# Sixty-eight residues against ribonuclease Z

Near the end of the target chain, a glutamine sat on a β-strand, offering hydrogen bonds through both its backbone and its side chain. The target was ribonuclease Z (Rnz) from Nitrososphaerota, possibly just one domain of it, and its partner was a designed minibinder.

Target sequence: MQQGEEVVIENKSIKPSEVMGPNIPGKKIGVSGDTRPTKKLEVFFKNCDYLVFDSTYLDELKEKAIQTLHSTAKEAAVFAKNANVSNLILTHFSARYKDEKVLLDEAKTVHNSVIAANDQLKIDIV

Starting binder: LSELREELVLKLAKAFQSEGYDVIVNEKMLVVISDNSFVFVDLDAIRDEADVERYVESIKRRFRERRQ

Co-folded model of the target and the binder:
Amino acid sequence: MQQGEEVVIENKSIKPSEVMGPNIPGKKIGVSGDTRPTKKLEVFFKNCDYLVFDSTYLDELKEKAIQTLHSTAKEAAVFAKNANVSNLILTHFSARYKDEKVLLDEAKTVHNSVIAANDQLKIDIV
Amino acid sequence: LSELREELVLKLAKAFQSEGYDVIVNEKMLVVISDNSFVFVDLDAIRDEADVERYVESIKRRFRERRQ
């Protein structure tokens, strides 16, 4: 499921992998599934205050990211910069990385606000 | 892959919606949204109805907590 398509939860349907959340007073939240960064997605997620995006590999493994239809930490950060995203939230780390800090550090060379998502992480919107 | 998993995810999403939270769902993640915060749920952690019940309580508690 590569393209975003909203479906109604009340009918036992799951929302598509590329979704925008409701605004929390003046805030725009986007959630991407496992994906390659594309220009169409840059338009779709433009000006998000928070964006969750695939960061499976370091850029040194960019060929593997392409082959598996995933993104690198650097690619996610470039995507966020091009889309004018305020806060990038990285997700979907390859199990090969014991510490997601290496992915955070790579992304932070490009984008100034990067967070690693984990289960039950709470983010306070200031 | 799993129709049962989709039912569990819908049950989880509806439980939060019925409590007045907004929810964003995709195939990997559920995001629970309150007035000034949001919490991530890794959907791979949801394997049965006991997990759904546990996560509803756990995440409601996180919205009430102040963290140091």

That glutamine was Q120. The binder's third strand paired with the target strand carrying it, while the binder's second helix lay against it. All structures and binding changes here were computed, and none was measured. Each trial modified the baseline, meaning the best design so far.

## 1. E7L

The predicted outcome of E7L for target engagement was essentially no change. Neither glutamate nor leucine at this first-helix position made steady contact with the target, so there was probably little to gain or lose. The baseline stood.

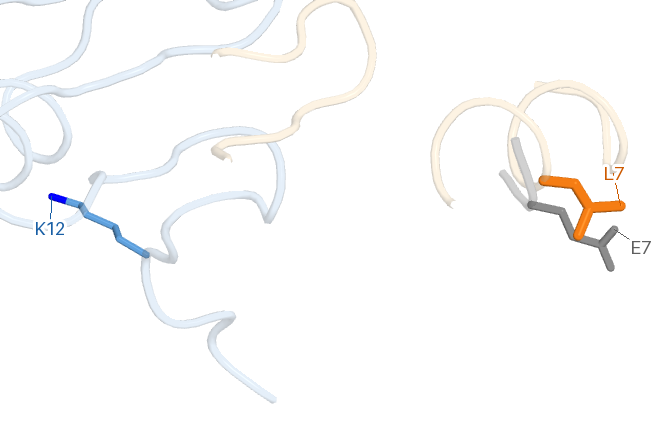
E7L near target K12, with the old side chain gray, the new one orange and the target blue. Dashes in these pictures mark polar contacts in a single prediction; some don't hold up in repeat predictions, and the text doesn't count them.

## 2. S58F

With S58F, predicted binding weakened sharply. The serine, on the second helix, had hydrogen-bonded to target Q120, and the variant could not be placed reliably on the target. Phenylalanine cannot make that side-chain bond, and its ring may have been too large for the space.

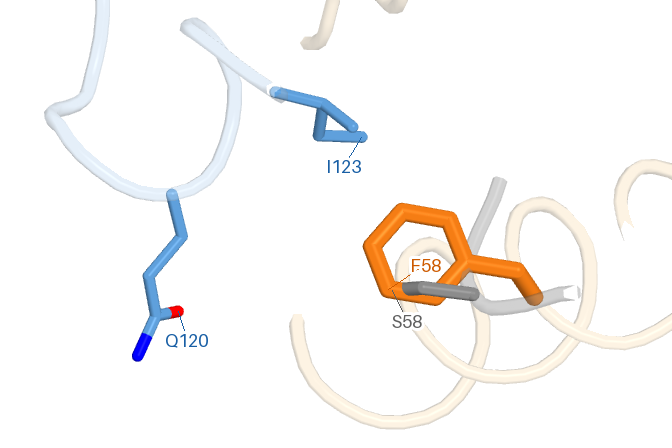
S58F with target Q120 and I123.

## 3. L10I

For L10I, the computed verdict was an equivalent binder. Both side chains reached from the first helix to rest against target I9, suggesting that this hydrophobic contact tolerated either shape. Leucine stayed.

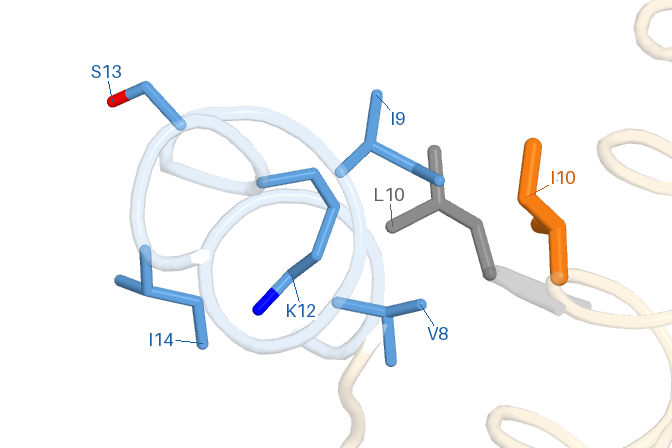
L10I with target V8, I9 and I14.

## 4. A13N, F40R and R62K

Taken together, A13N, F40R and R62K appeared to strongly disfavor binding in the model, leaving no trustworthy complex. Binder A13 had touched target I9, and R62 had hydrogen-bonded to target Q120. F40, on the third strand, had nestled among target V52, I89, L121 and I123. Putting a charge in that greasy patch was a plausible cause, but no swap was tested alone.

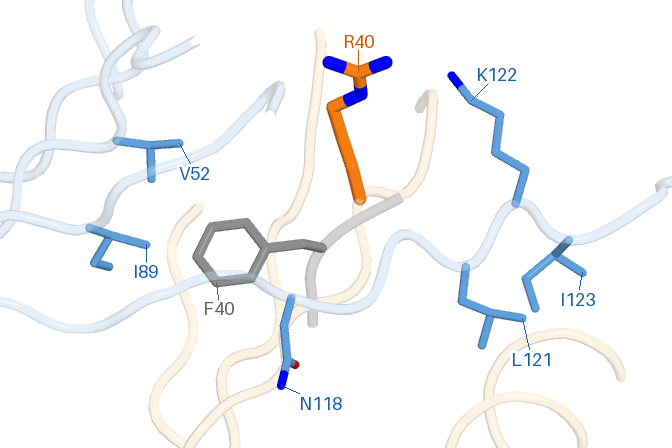
F40R with target V52, I89, L121 and I123.

## 5. R62L

Modeled next was R62L, which appeared to enhance binding and entered the baseline. This second-helix position gave up arginine's hydrogen bonds to target Q120 but still leaned on that residue, and its backbone still bonded to target K122. Leucine may have supplied the useful packing without the cost of pinning down a flexible, charged side chain.

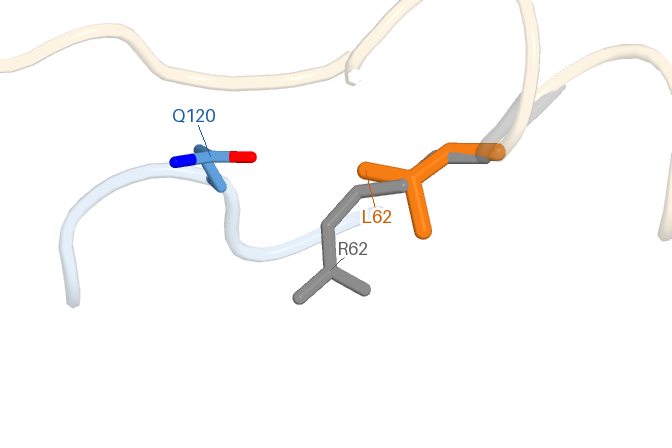
R62L with target Q120.

## 6. K14R

K14R made no real difference to predicted complex formation. Although this first-helix lysine had touched target E10 in the starting design, it had no lasting contact in the current baseline. Arginine found none either and was not kept.

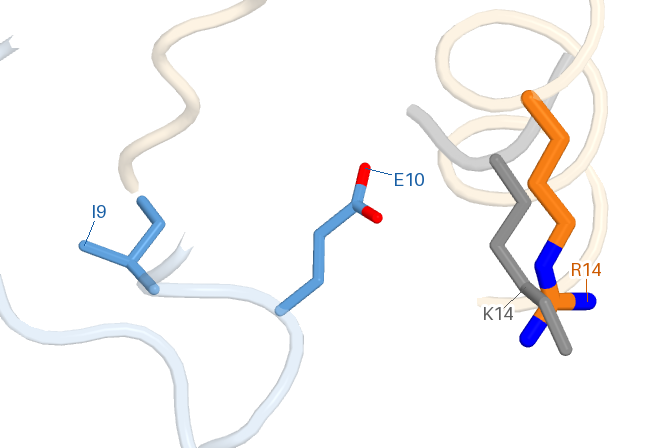
K14R with target I9 and E10.

## 7. R66P

The outcome of R66P was a predicted improvement, and it was carried forward. In the binder's tail, arginine had formed a salt bridge with target D124 but also sat near the positive target K122. Proline made no steady contact, while neighboring binder R67 now lay against D124 and hydrogen-bonded to the backbone of target I125. Less repulsion, a better-positioned tail, or both could account for the gain.

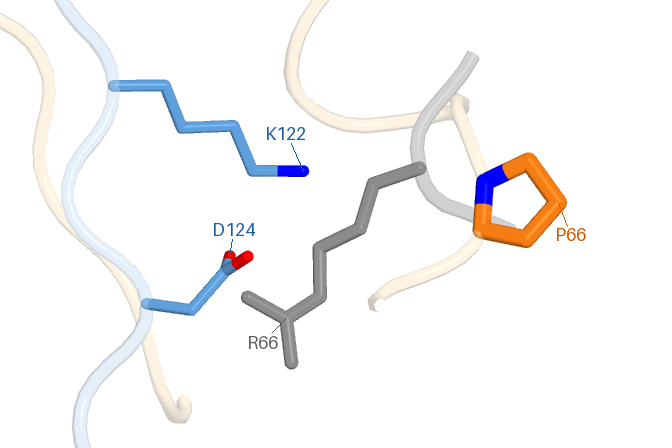
R66P with target K122 and D124.

## 8. E6Y, N26V and R67K

With E6Y, N26V and R67K, predicted binding held steady, and so did the baseline. Binder position 6 lost its glancing contact with target K12 and S13. On the first strand, N26V traded contact with target S17 and a hydrogen bond to the S32 backbone for packing against target V31. K67 preserved arginine's contacts. Elsewhere, the salt bridge from binder K28 to target D34 disappeared, so gains and losses may have canceled.

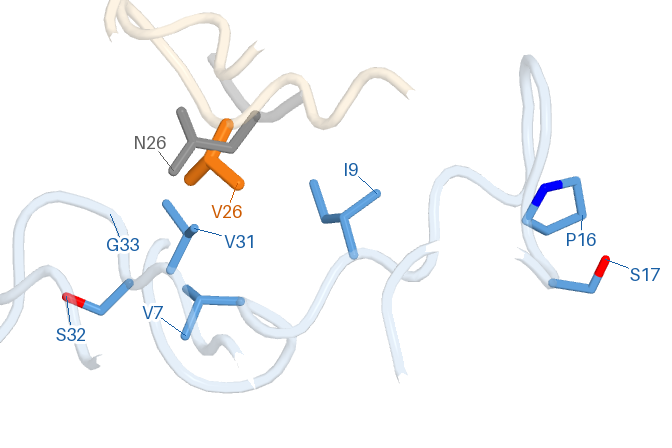
N26V with target S17, V31 and S32.

## 9. L62A

The computed verdict on L62A was a badly impaired binder. Alanine kept the backbone hydrogen bond to target K122 but no longer reached Q120, and binder R67 lost its bond to target I125. Alongside R62L, this suggested that position 62 needed enough bulk to cover the glutamine.

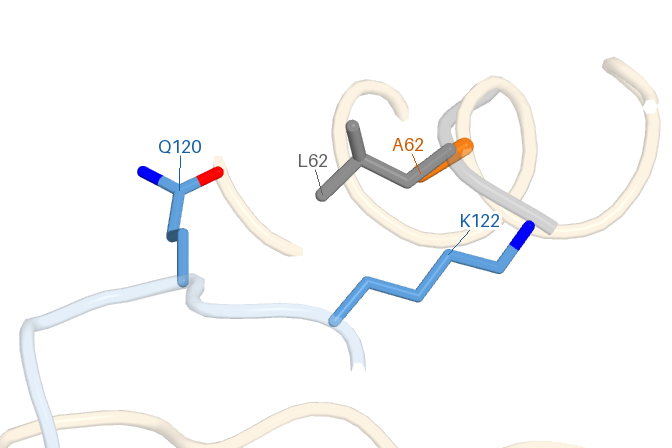
L62A with target Q120 and K122.

## 10. K28D

Taken on its own, K28D appeared to favor binding in the model, and it joined the baseline. This loop swap replaced a salt bridge to target D34 with a pairing of negative charges, normally a penalty. D28 did settle against target H92, and binder I59 against target Q120, but the contacts did not fully explain the gain.

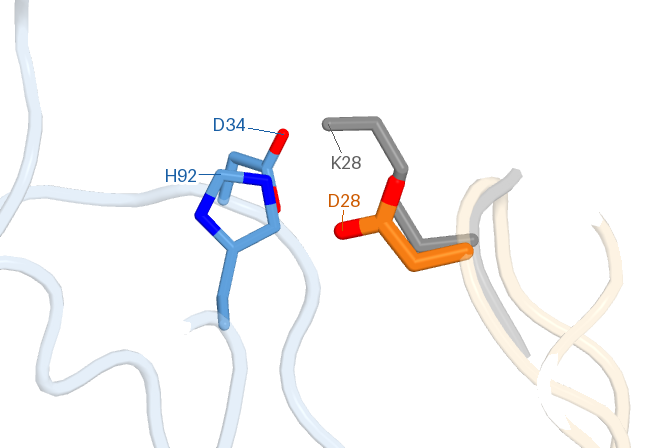
K28D with target D34 and H92, the old binder overlaid on the new pose.

## 11. D22E, F40Y and F63A

Modeled here were D22E, F40Y and F63A, which appeared to impair binding severely. Binder position 22 still met target P22, and position 63 still grazed target K122. Y40 gained a hydrogen bond to target T91 but lost packing against I89, L121 and I123, along with the backbone pairing to Q120. Accommodating the hydroxyl may have disturbed the strand, though the other swaps could have contributed.

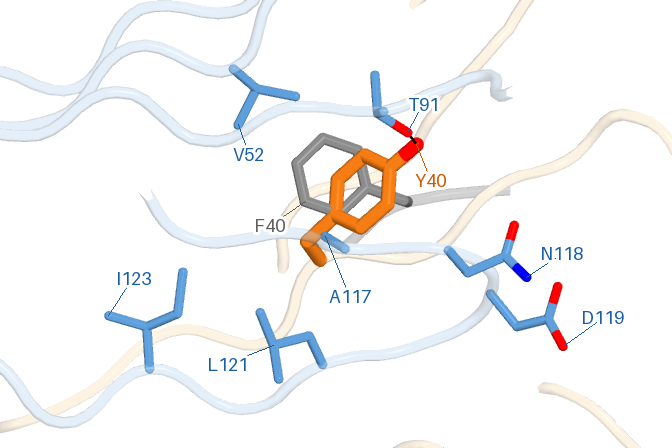
F40Y with target V52, T91, A117 and L121.

## 12. V25P, E27G and R67N

V25P, E27G and R67N had little net consequence for predicted complex formation and were not kept. Binder position 25 remained without steady contact, while G27 removed a negative charge near target D34. N67 exchanged arginine's contacts for a hydrogen bond to target D124. The binder also shifted, with its M29 moving from target V52 to N118, which made individual effects hard to separate.

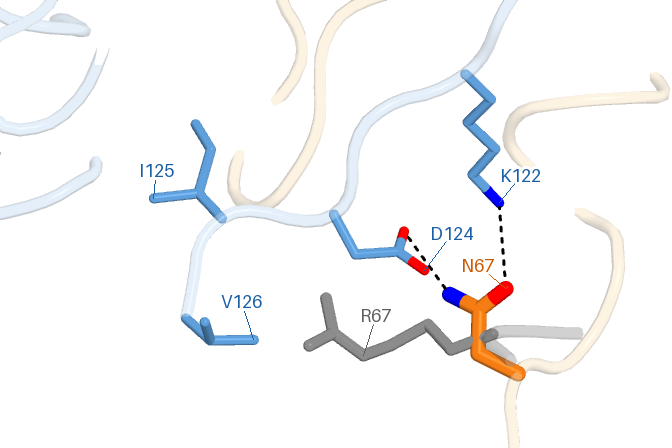
R67N with target D124 and I125.

## 13. N26V, N36R and F40I

The predicted outcome of N26V, N36R and F40I was an improvement, and all three entered the baseline. V26 stayed against target V31 but lost the hydrogen bond to S32. R36 kept the loop's backbone pairing with target I125. I40 kept its pairing with target Q120 and L121, yet gave up the ring's hydrophobic contacts.

The binder's own V31 now met target V31, so the sheet may have seated differently. The contacts offered no clear explanation, however, and no single swap could be credited.

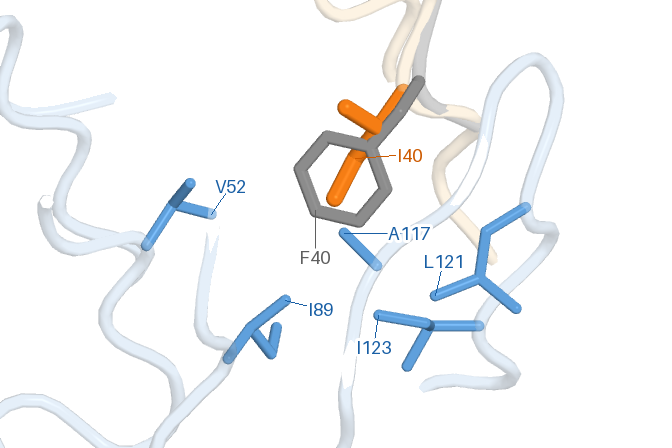
F40I with target V52, I89 and L121, the old binder overlaid on the new pose.

## 14. V25F, D28K and F63Y

With V25F, D28K and F63Y, predicted binding fell steeply. Binder positions 25 and 28 had little or no target contact before or after. Y63 pressed against target K122 from the second helix, while binder S37 and E65 lost their contacts with that lysine and R67 lost its bond to target I125. Crowding around K122 was one possible cause, untested by a single swap.

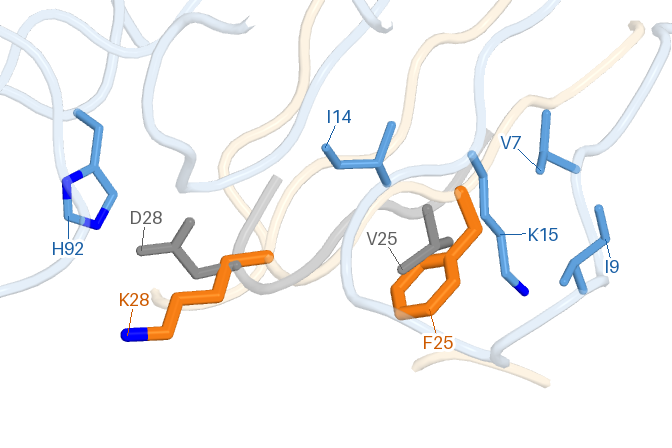
V25F and D28K with target I9, I14 and H92.

## 15. R67N

For R67N alone, the computed verdict was a much poorer binder. Arginine had lain along target D124 and bonded to the I125 backbone. Asparagine only brushed D124, and binder Q68 lost its backbone bond to that residue. Reach probably mattered, since lysine had kept arginine's contacts. In trial 12, asparagine had been tolerated, but with different companions and a shifted pose in which it bonded to D124.

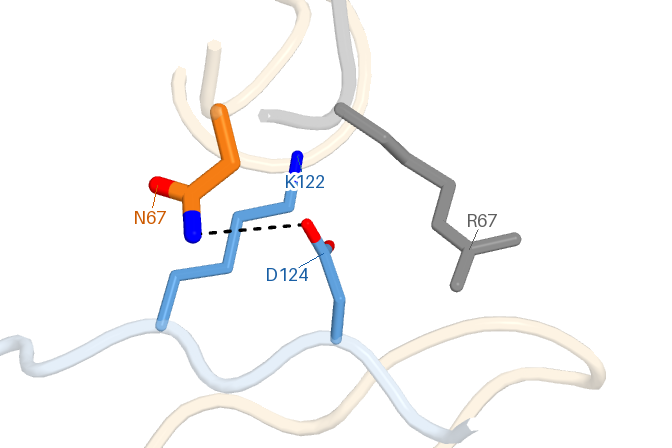
R67N with target K122 and D124, the old binder overlaid on the new pose.

## 16. F38Y

By itself, F38Y was predicted to strongly disfavor binding, and no dependable bound arrangement emerged. F38 had projected from the third strand into a pocket of target I29, Y50, I89, I123 and I125. Tyrosine adds only a hydroxyl, but this largely nonpolar pocket may have lacked the room or a hydrogen-bond partner for it.

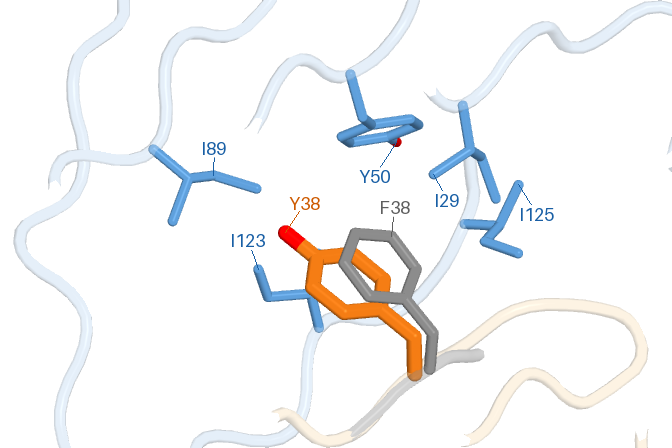
F38Y overlaid on the earlier pose, with target I29, Y50, I89, I123 and I125.

## What the predictions favored

The best design came from trial 13 and carried N26V, K28D, N36R, F40I, R62L and R66P. It was predicted to bind far better than the start, with a confidently modeled interface.

Final binder: LSELREELVLKLAKAFQSEGYDVIVVEDMLVVISDRSFVIVDLDAIRDEADVERYVESIKRLFREPRQ

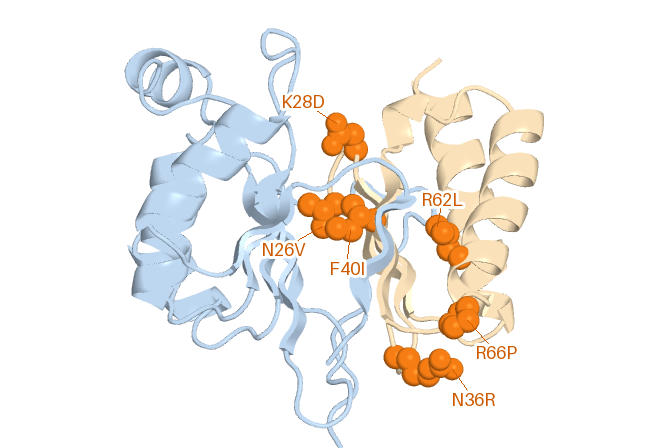
The final complex, with the target pale blue, the binder pale orange and side chains changed from the start as orange spheres.

The predictions favored a binder whose residues 36, 38 and 40 paired backbone to backbone with the target between Q120 and I125. Phenylalanine suited the pocket at binder position 38, while position 40 accepted phenylalanine or, in combination with other swaps, isoleucine. Nonpolar binder residues V26, M29 and V31 covered target V31.

Around target Q120, the favored helix offered Y55 for packing, a small hydrogen-bonding serine at 58 and a leucine at 62. The tail did best with proline at 66 and a long, positive side chain at 67 reaching target D124 and I125.

The predictions argued against a hydroxyl on the ring at 38, a bulky ring at 58, alanine at 62 and, in the final pose, a shorter side chain at 67. Charged or polar groups at 40 also looked risky, although they were only tried alongside other swaps.